How do you hold on to a protein surface that is mostly greasy but edged with charge? This is the problem posed by PmgM, the target here, which may be shown as a single domain of the full protein. The site offers leucines, prolines and aromatic rings, which favor close nonpolar packing, but acidic and basic groups sit close by. A binder has to cover the first kind of surface without burying its own charges there, and meet the second with suitable partners.

Target sequence, PmgM: MSSEPQSMTAAEYRAETETEEDIHRAVVEWADRQAQTHPALELLFHVPNGGSRHLAEAVKLKAMGTRQGVPDLLLPVPRGDKIGLALELKSASGRLRPKQAWWLRELRSSGWAVAVAYTFSEARKVLTRYINADGFGQSLDLSNAKEPGHV

The starting binder is a small helical protein of 77 residues.

Starting binder sequence: MSVKEEIISEVEKVVEEIESGKDISKDEIIERLARVFSKSGSREDAFIFRFAVTIIKDYPKEETADFLKKLLRYLKA

Co-folded model of the target and the binder:
């Protein structure tokens, strides 16, 4: 029989089909459970609404100065040639806003791995691939972002 | 004492001071952590420190303590 539903909690299943907030909650809960075996996930940081002005300054983005559009999740643990992972979460119908797309591009050019996830399963796969990146001789290109629909 | 142990010890002290209600400023926390992290030649430690500074600046000290406890679990793993 199908093994896929049995590998998810009920909350994780709902996050596959529901709002961006549901996806956020499922990622937090999953990462908390996985941190015992993947300590890097202890440092997965959820950026609040309104962003982080000081983060922009700390990662060489001072001139931008804006709190708006900072990715939802930041993992400041280096893997391979990347200094951290920035992950934006969207509902299945969501699109990157211009400021979000701009932040992801700036972080990527500053040495971050960047990605956009539209389901919990996508977010889990991105995080798992990043924390397990071995040697970083492999390209860690997570550019599955959809372009903003109205831009 | 190794550099990692010095970092862990100082982070533990900062957490204890915050949770005990001591009047310790964000600038003092940053300076104390800078002193121990600067002893590391690790690129990872340098970046983790810069990220911690961001958290300290953007959040109340109580939420900073929660992050620092997570950092301790990471460092001790």
């Amino acid at each position: 029989m199908s093994s896929e539903p049995q590998s998810m909690t009920a909350a994780e299943y709902r996050a596959e089909t529901e709002t961006e907030e549901d996806i956020h909650r499922a990622v937090v809960e999953w990462a908390d459970r996985q941190a015992q075996t993947h300590p890097a996930l202890e440092l997965l940081f959820h950026v609040p609404n309104g962003g982080s002005r000081h983060l922009a300054e700390a990662v060489k983005l001072k001139a931008m100065g804006t709190r708006q559009g900072v990715p939802d999740l930041l993992l400041p643990v280096p893997r391979g040639d990347k200094i951290g992972l920035a992950l934006e979460l969207k509902s299945a119908s969501g699109r990157l806003r211009p400021k979000q797309a701009w932040w992801l591009r700036e972080l990527r050019s500053s040495g971050w791995a960047v990605a956009v996830a539209y389901t919990f399963s996508e977010a889990r796969k991105v995080l798992t691939r990043y924390i397990n990146a071995d040697g970083f001789g492999q390209s860690l290109d997570l550019s599955n972002a959809k372009e903003p629909g109205h831009v | 004492m190794s550099v990692k142990e010095e970092i862990i010890s100082e982070v533990e002290k900062v957490v204890e001071e915050i949770e005990s209600g001591k009047d310790i400023s964000k600038d003092e926390i940053i300076e104390r952590l800078a002193r121990v992290f600067s002893k590391s030649g690790s690129r990872e430690d340098a970046f983790i420190f810069r990220f911690a500074v961001t958290i300290i600046k953007d959040y109340p000290k109580e939420e900073t303590a929660d992050f620092l406890k997570k950092l301790l679990r990471y460092l001790k793993a």

The binder's third and fourth helices, with the loop between them, do the touching. From helix 3, Phe51 sits among the target's Phe45, Leu55, Leu74 and Pro76, while Phe47 meets Pro76, Ile83 and Trp112. From helix 4, Phe67 and Leu71 cover the target's Leu43, and Arg73 pairs with Glu42. Tyr59, in the loop, rests on Phe45 and Pro48.

Every structure and every effect described here is computed: the effects come from a structure prediction model's judgment of the interface, and no experiment has confirmed them. Each trial changes the reference, meaning the best design so far, and a variant becomes the new reference only if it is predicted to be better. Try guessing each result before reading it.

The first trial is L71E. In the reference, the binder's Leu71, on helix 4, lies against the target's Leu43. With L71E in place, the binder appears to underperform the reference in predicted affinity, so the reference stays. The model gives no dependable placement for the variant, so its new contacts can't be read. A likely reason is that a negative charge is a poor partner for a leucine.

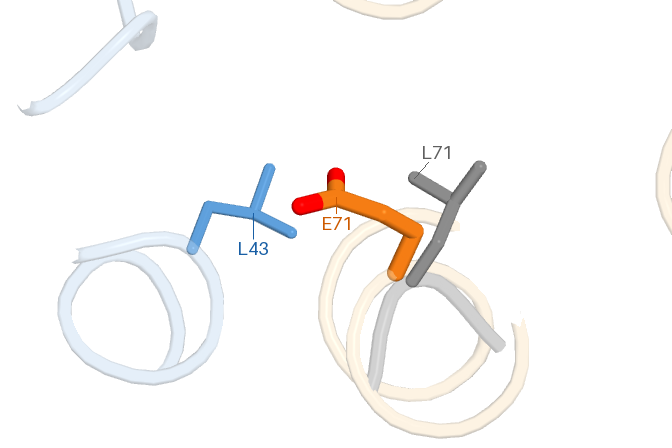
The substitution L71E, with the old side chain in gray, the new one in orange and the target's Leu43 in blue. Each close-up shows one of several predicted models, with close polar atoms joined by dashes; some don't hold up in repeat predictions, and the text doesn't count them.

The next trial is R43Y/R50I, both on helix 3. The binder's Arg43 only grazes the target's Ile83, and Arg50 only grazes Ala58. Here's what R43Y/R50I does to this binder: it lowers the predicted affinity. The reference is kept. With no trustworthy pose for the variant, and so little contact beforehand, the structures don't explain the loss.

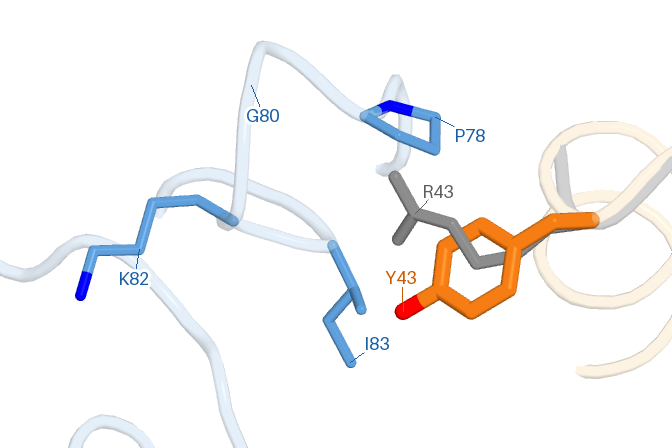
The R43Y substitution, shown near the target's Pro78, Gly80, Lys82 and Ile83.

Now comes Y59A/L71Y. The binder's Tyr59 covers the target's Phe45 and Pro48 from the loop, and Leu71 again lies on Leu43. Y59A/L71Y, compared with the reference, is predicted to reduce affinity for the target, and it is set aside. No reliable pose emerges. Alanine is probably too small to replace the tyrosine's packing, though the two substitutions can't be judged separately.

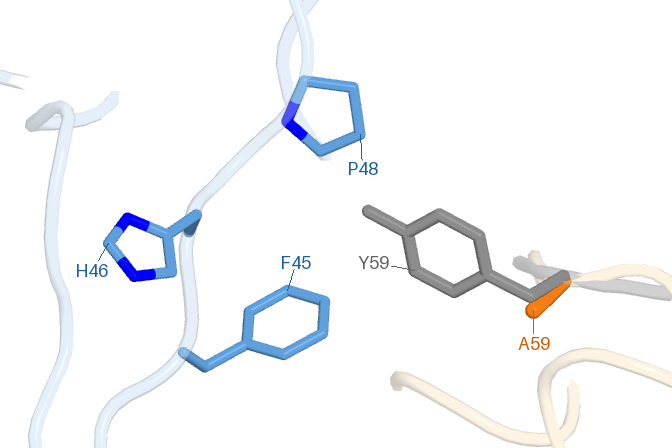
The Y59A substitution, shown near the target's Phe45, His46 and Pro48.

The following trial, F47W/Y59M/K70F, changes three contact residues. The binder's Phe47 touches the target's Pro76, Ile83 and Trp112; Tyr59 touches Phe45 and Pro48; Lys70, on helix 4, lies against Glu42. The entry for this variant reads: destabilizing for binding, as a prediction. The reference stands. The variant's contacts are unresolved, but losing a positive charge beside Glu42 may be part of the cost.

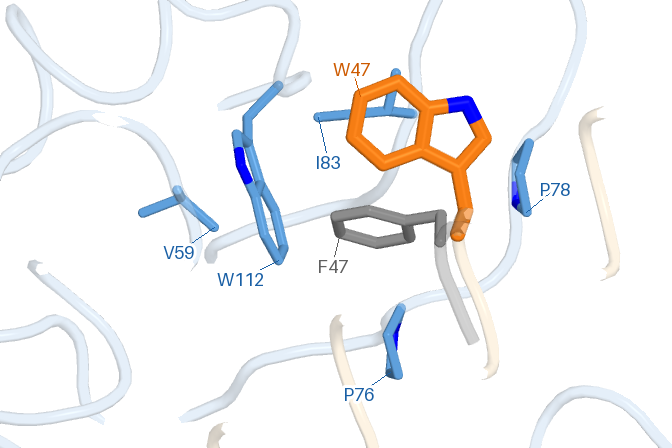
The F47W substitution, shown near the target's Val59, Pro76, Pro78, Ile83 and Trp112.

In the next trial, F51Y/D58Y, both changes fall on helix 3. The binder's Phe51 packs among the target's Phe45, Leu55, Leu74 and Pro76, while Asp58 hydrogen-bonds to Ser52 and His54. With F51Y/D58Y in place, the binder appears, by prediction, to fall short of the reference, which is retained. The model commits to no pose. One plausible cost is the loss of aspartate's charge and its hydrogen bonds; the share due to Tyr51 is unknown.

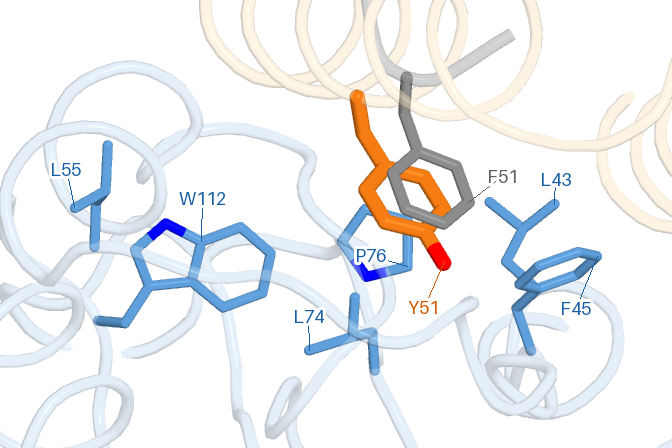
The F51Y substitution, shown near the target's Leu43, Phe45, Leu55, Leu74, Pro76 and Trp112.

The trial R43L/K57M removes two positive charges from helix 3. The binder's Arg43 grazes the target's Ile83, and Lys57 rests on His54. Here's what R43L/K57M does to this binder: the model expects weaker binding. Nothing is carried forward. The variant's contacts can't be read with confidence, and the modest contacts of the original residues don't account for the result.

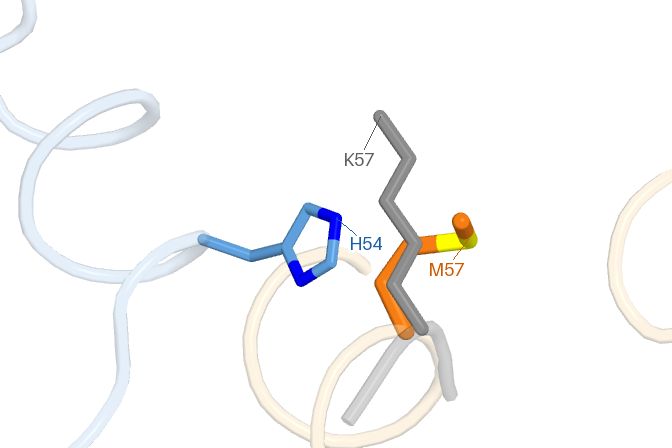
The K57M substitution, shown near the target's His54.

F51L is a single substitution, so its effect can be read on its own. The binder's Phe51 still sits among the target's Phe45, Leu55, Leu74 and Pro76. F51L, compared with the reference, is predicted to reduce affinity for the target, and the reference remains. No firm pose is available. Leucine is nonpolar too, but it lacks the aromatic ring, which probably fills this spot better.

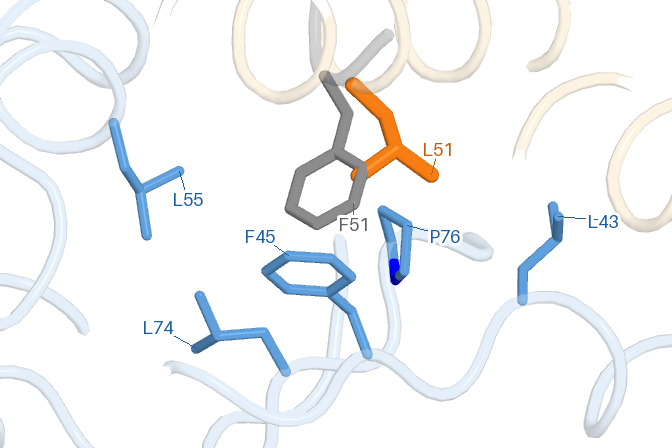
The F51L substitution, shown near the target's Leu43, Phe45, Leu55, Leu74 and Pro76.

K70M/Y74H moves to helix 4. The binder's Lys70 lies against the target's Glu42, and Tyr74 spreads over Pro39, Ala40, Leu43 and Val77. The verdict on this variant is destabilizing for binding, again as a prediction, and the reference is unchanged. The new contacts are uncertain. Histidine is smaller and more polar than tyrosine, so it may cover this nonpolar patch less well, while methionine gives up lysine's charge.

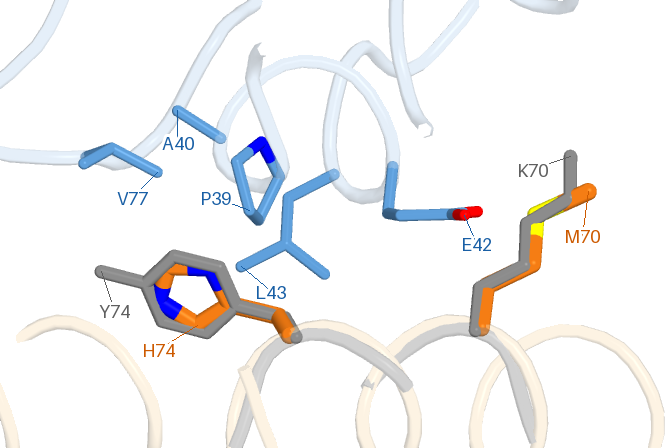
The Y74H and K70M substitutions, shown near the target's Pro39, Ala40, Glu42, Leu43 and Val77.

Y59F/E63V works on the loop and the nearby start of helix 4. The binder's Tyr59 packs on the target's Phe45 and Pro48; Glu63 has no steady contact. With Y59F/E63V in place, the binder appears to outbind the reference, by prediction, and becomes the new reference. Phe59 keeps both contacts and adds Ser52, Val63 now reaches Phe45, and Asp58 also packs on Ser52. Swapping a charge for a nonpolar side chain near Phe45 probably helps, but the trial doesn't divide the credit.

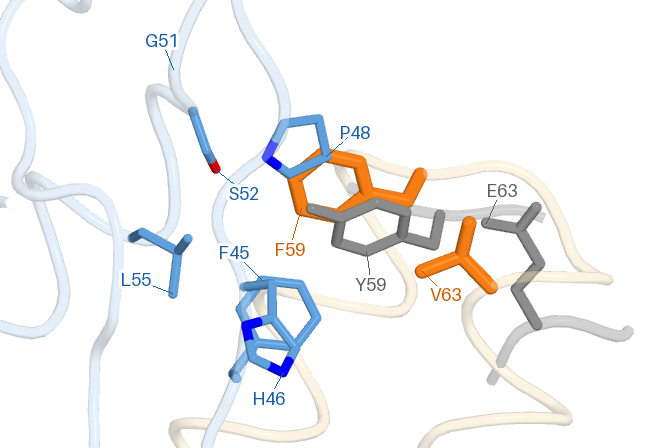
The Y59F and E63V substitutions, shown near the target's Phe45, His46, Pro48, Gly51, Ser52 and Leu55.

F51Y now returns alone, on the new reference. The binder's Phe51 has the same neighbors as before: the target's Phe45, Leu55, Leu74 and Pro76. Here's what F51Y does to this binder: it lowers the predicted affinity by a large margin. The substitution is dropped. The pose is unresolved, but the added hydroxyl is probably unwelcome among such nonpolar neighbors.

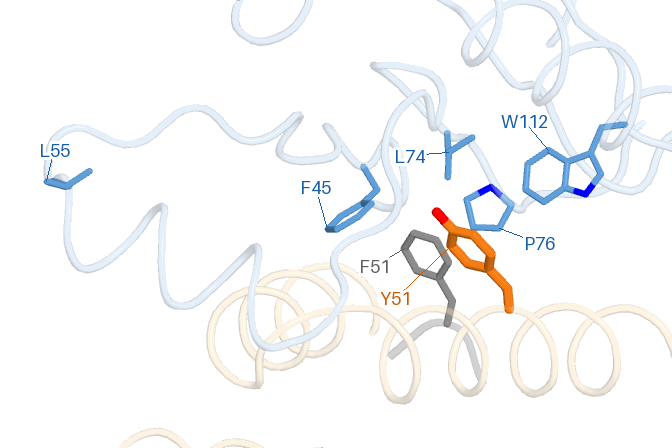
The F51Y substitution, shown near the target's Phe45, Leu55, Leu74, Pro76 and Trp112.

F67D tests another aromatic residue, this time on helix 4, where the binder's Phe67 packs on the target's Leu43. F67D, compared with the reference, is predicted to reduce affinity for the target sharply, so the reference holds. No placement can be trusted. Aspartate is both smaller and charged, a poor replacement for a ring resting on leucine.

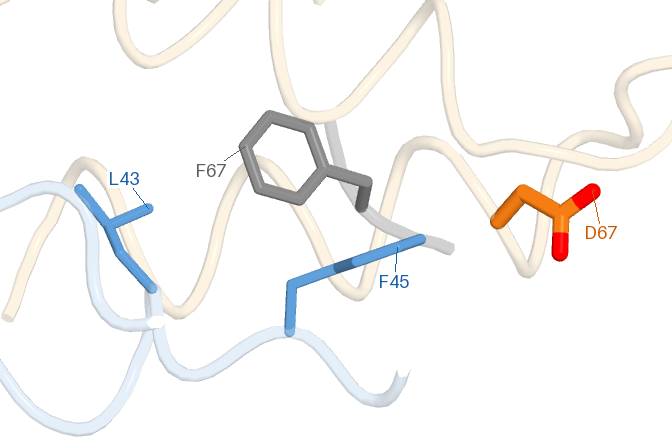
The F67D substitution, shown near the target's Leu43 and Phe45.

F47Y adds a hydroxyl to the binder's Phe47, which touches the target's Pro76, Ile83 and Trp112. The verdict is stabilizing for binding, as a prediction, and F47Y joins the reference. Tyr47 now packs on Pro78 and Ile83, while its contacts with Pro76 and Trp112 go, as does Phe51's contact with Leu55. Contacts are lost overall, so they don't explain the gain.

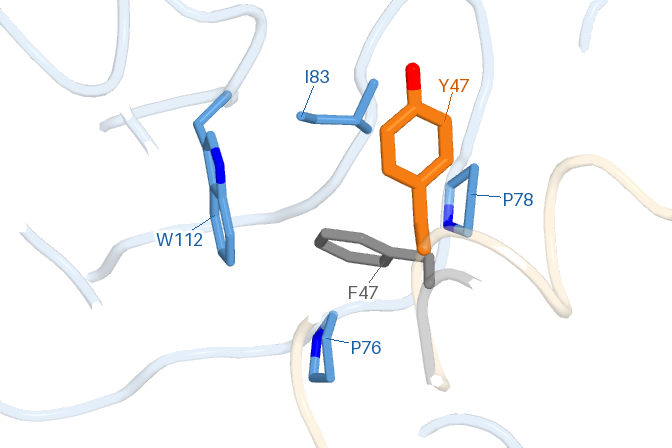
The F47Y substitution, shown near the target's Pro76, Pro78, Ile83 and Trp112.

Y47V/T54M/I56T makes three changes on helix 3. The binder's Tyr47 touches the target's Pro78 and Ile83, Thr54 touches His54 and Leu55, and Ile56 has no steady contact. With Y47V/T54M/I56T in place, the binder appears to outbind the reference, by prediction, and all three changes are carried forward. Val47 packs on Pro76, Pro78 and Ile83; Met54 merely grazes Leu74, and Thr56 touches nothing steadily. Elsewhere, Asp58 gives up its hydrogen bond to Ser52 and forms a salt bridge with Arg67, Pro60 meets Lys60, and Val63 reaches Pro48, while Lys57 leaves His54. The new pairing of opposite charges may contribute, but no single substitution can claim the gain.

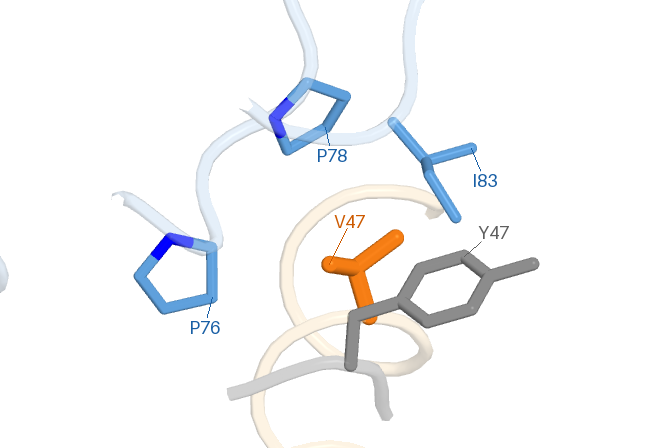
The Y47V substitution, shown near the target's Pro76, Pro78 and Ile83.

E44D/I55K/F59D follows. In the current reference, the binder's Glu44 packs on the target's Pro78, Ile55 on Phe45, and Phe59 on Val47, Pro48 and Leu61. Here's what E44D/I55K/F59D does to this binder: it is expected to weaken binding greatly. The reference survives. No pose is dependable, but two new charges facing nonpolar residues are a likely problem.

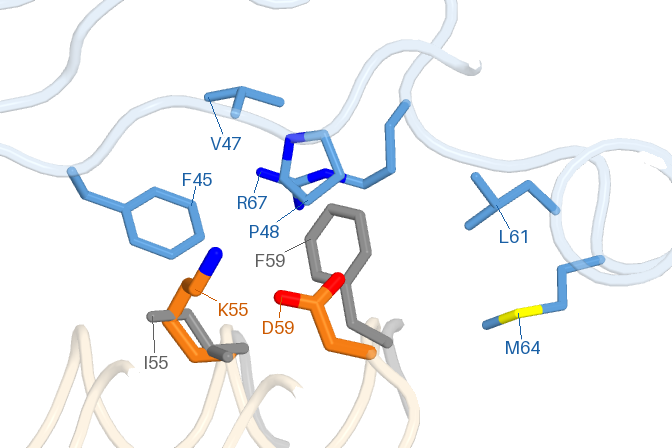
The F59D and I55K substitutions, shown near the target's Phe45, Val47, Pro48, Leu61, Met64 and Arg67.

K4R/I7M/V15I lies entirely on helix 1, where none of the three binder residues has a steady target contact. K4R/I7M/V15I, compared with the reference, is predicted to preserve affinity for the target, with no clear difference, so the reference isn't replaced. The new residues don't touch the target steadily either. These are mild swaps away from the interface, which fits the flat result.

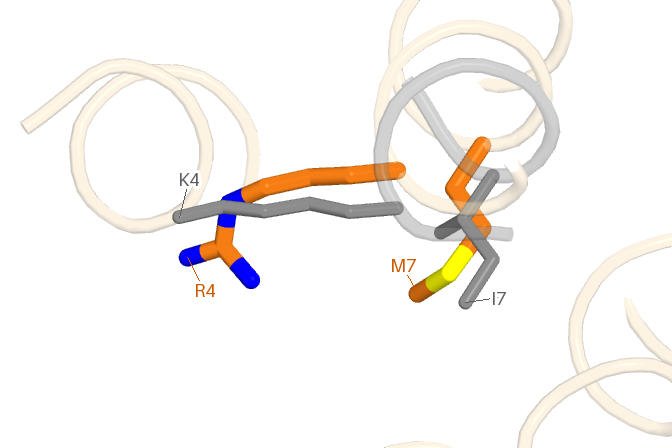
The K4R and I7M substitutions on the binder, with no target residue close enough to be drawn.

F51W/F59V alters two aromatic contacts. The binder's Phe51 now packs on the target's Phe45, Leu74, Pro76 and Trp112, and Phe59 on Val47, Pro48 and Leu61. The verdict is strongly destabilizing for binding, as a prediction, and neither change is kept. The model settles on no clear pose. Tryptophan may be too large for one site and valine too small for the other, but the pair can't be separated.

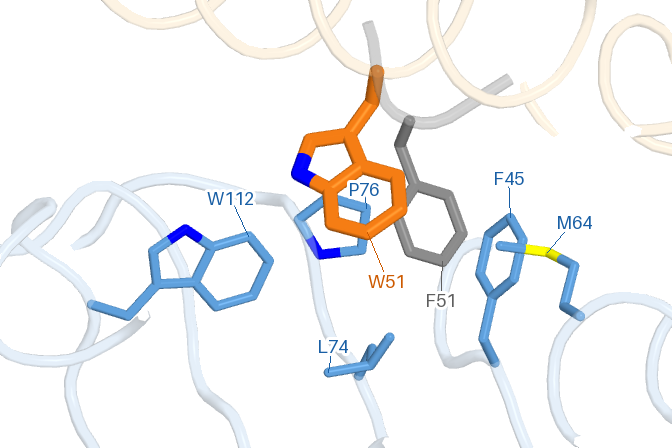
The F51W substitution, shown near the target's Phe45, Met64, Leu74, Pro76 and Trp112.

V47K/F67G/R73E changes three contacts at once. The binder's Val47 packs on the target's Pro76, Pro78 and Ile83; Phe67 on Leu43, Phe45 and Pro76; and Arg73 forms a salt bridge with Glu42. With V47K/F67G/R73E in place, the binder appears, by prediction, to perform far worse than the reference, which is kept. The pose itself shifts: Lys47 and Glu73 have no steady contact, and Gly67 only brushes Phe45. Lost packing and a reversed charge opposite Glu42 probably both matter.

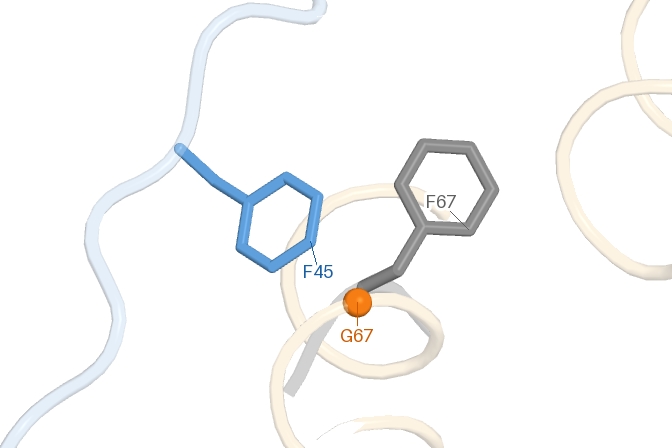
The F67G substitution, shown in the variant's pose near the target's Phe45.

R43L/F59W/Y74F spans both helices and the loop. The binder's Arg43 packs on the target's Pro78 and its side chain hydrogen-bonds to the backbone of Gly80; Phe59 packs on Val47, Pro48 and Leu61; Tyr74 packs on Pro39, Ala40 and Leu43. Here's what R43L/F59W/Y74F does to this binder: it lowers the predicted affinity. The reference stays as it is. Leu43 keeps Pro78 but loses the hydrogen bond, Trp59 trades Leu61 for Phe45, and Phe74 keeps its contacts. Lys70 also loses a hydrogen bond to the backbone of Leu44. The lost polar contacts are a plausible cause.

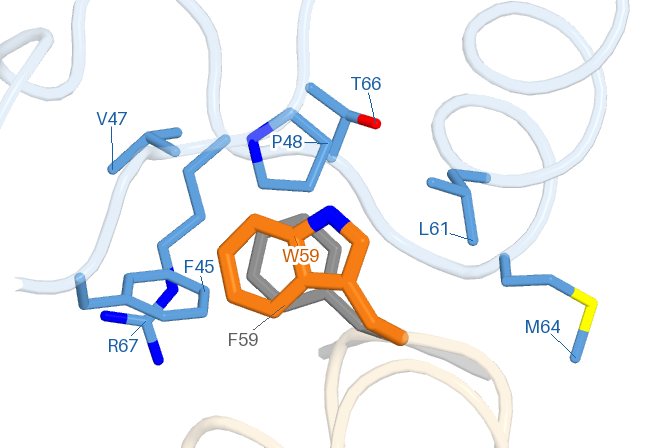
The F59W substitution, shown near the target's Phe45, Val47, Pro48, Leu61, Met64, Thr66 and Arg67.

The best design overall is therefore the reference that came out of Y47V/T54M/I56T. It differs from the starting binder by F47V, T54M, I56T, Y59F and E63V, and its predicted improvement over that binder is large.

Final binder sequence: MSVKEEIISEVEKVVEEIESGKDISKDEIIERLARVFSKSGSREDAVIFRFAVMITKDFPKEVTADFLKKLLRYLKA

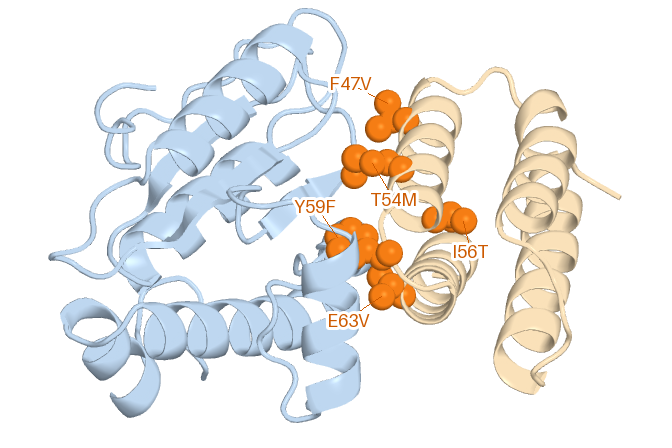
The whole final complex, with the target in pale blue, the binder in pale orange and the side chains that differ from the start as orange spheres.

What does this target want from a binder? The predictions favor a nonpolar core with charges placed around it. Position 51 gives the clearest lesson: keep phenylalanine. Leucine and tyrosine each do worse alone, and tryptophan fails alongside another change. Position 67 also favors phenylalanine over aspartate, with glycine failing in a group. At position 71, leucine is preferred to glutamate; tyrosine was tried only in company.

Position 47 is more flexible. Tyrosine improves on phenylalanine by itself, and valine arrives in a better trio, while tryptophan and lysine appear only in losing groups. At position 59, phenylalanine belongs to the best design, and alanine, methionine, valine, aspartate and tryptophan all sit in losing combinations. A nonpolar residue at 63 looks useful, though valine there was never tested apart from Phe59.

Around this core, the model favors charges that match their partners: Arg73 facing the target's Glu42, and Asp58 facing Arg67. Keeping Arg43 and Lys70 also seems prudent, since every variant that replaces either does worse, though always with other changes present. Above all, avoid putting charge against the leucines, prolines and Phe45 of the target, and avoid trimming the aromatic residues that cover them.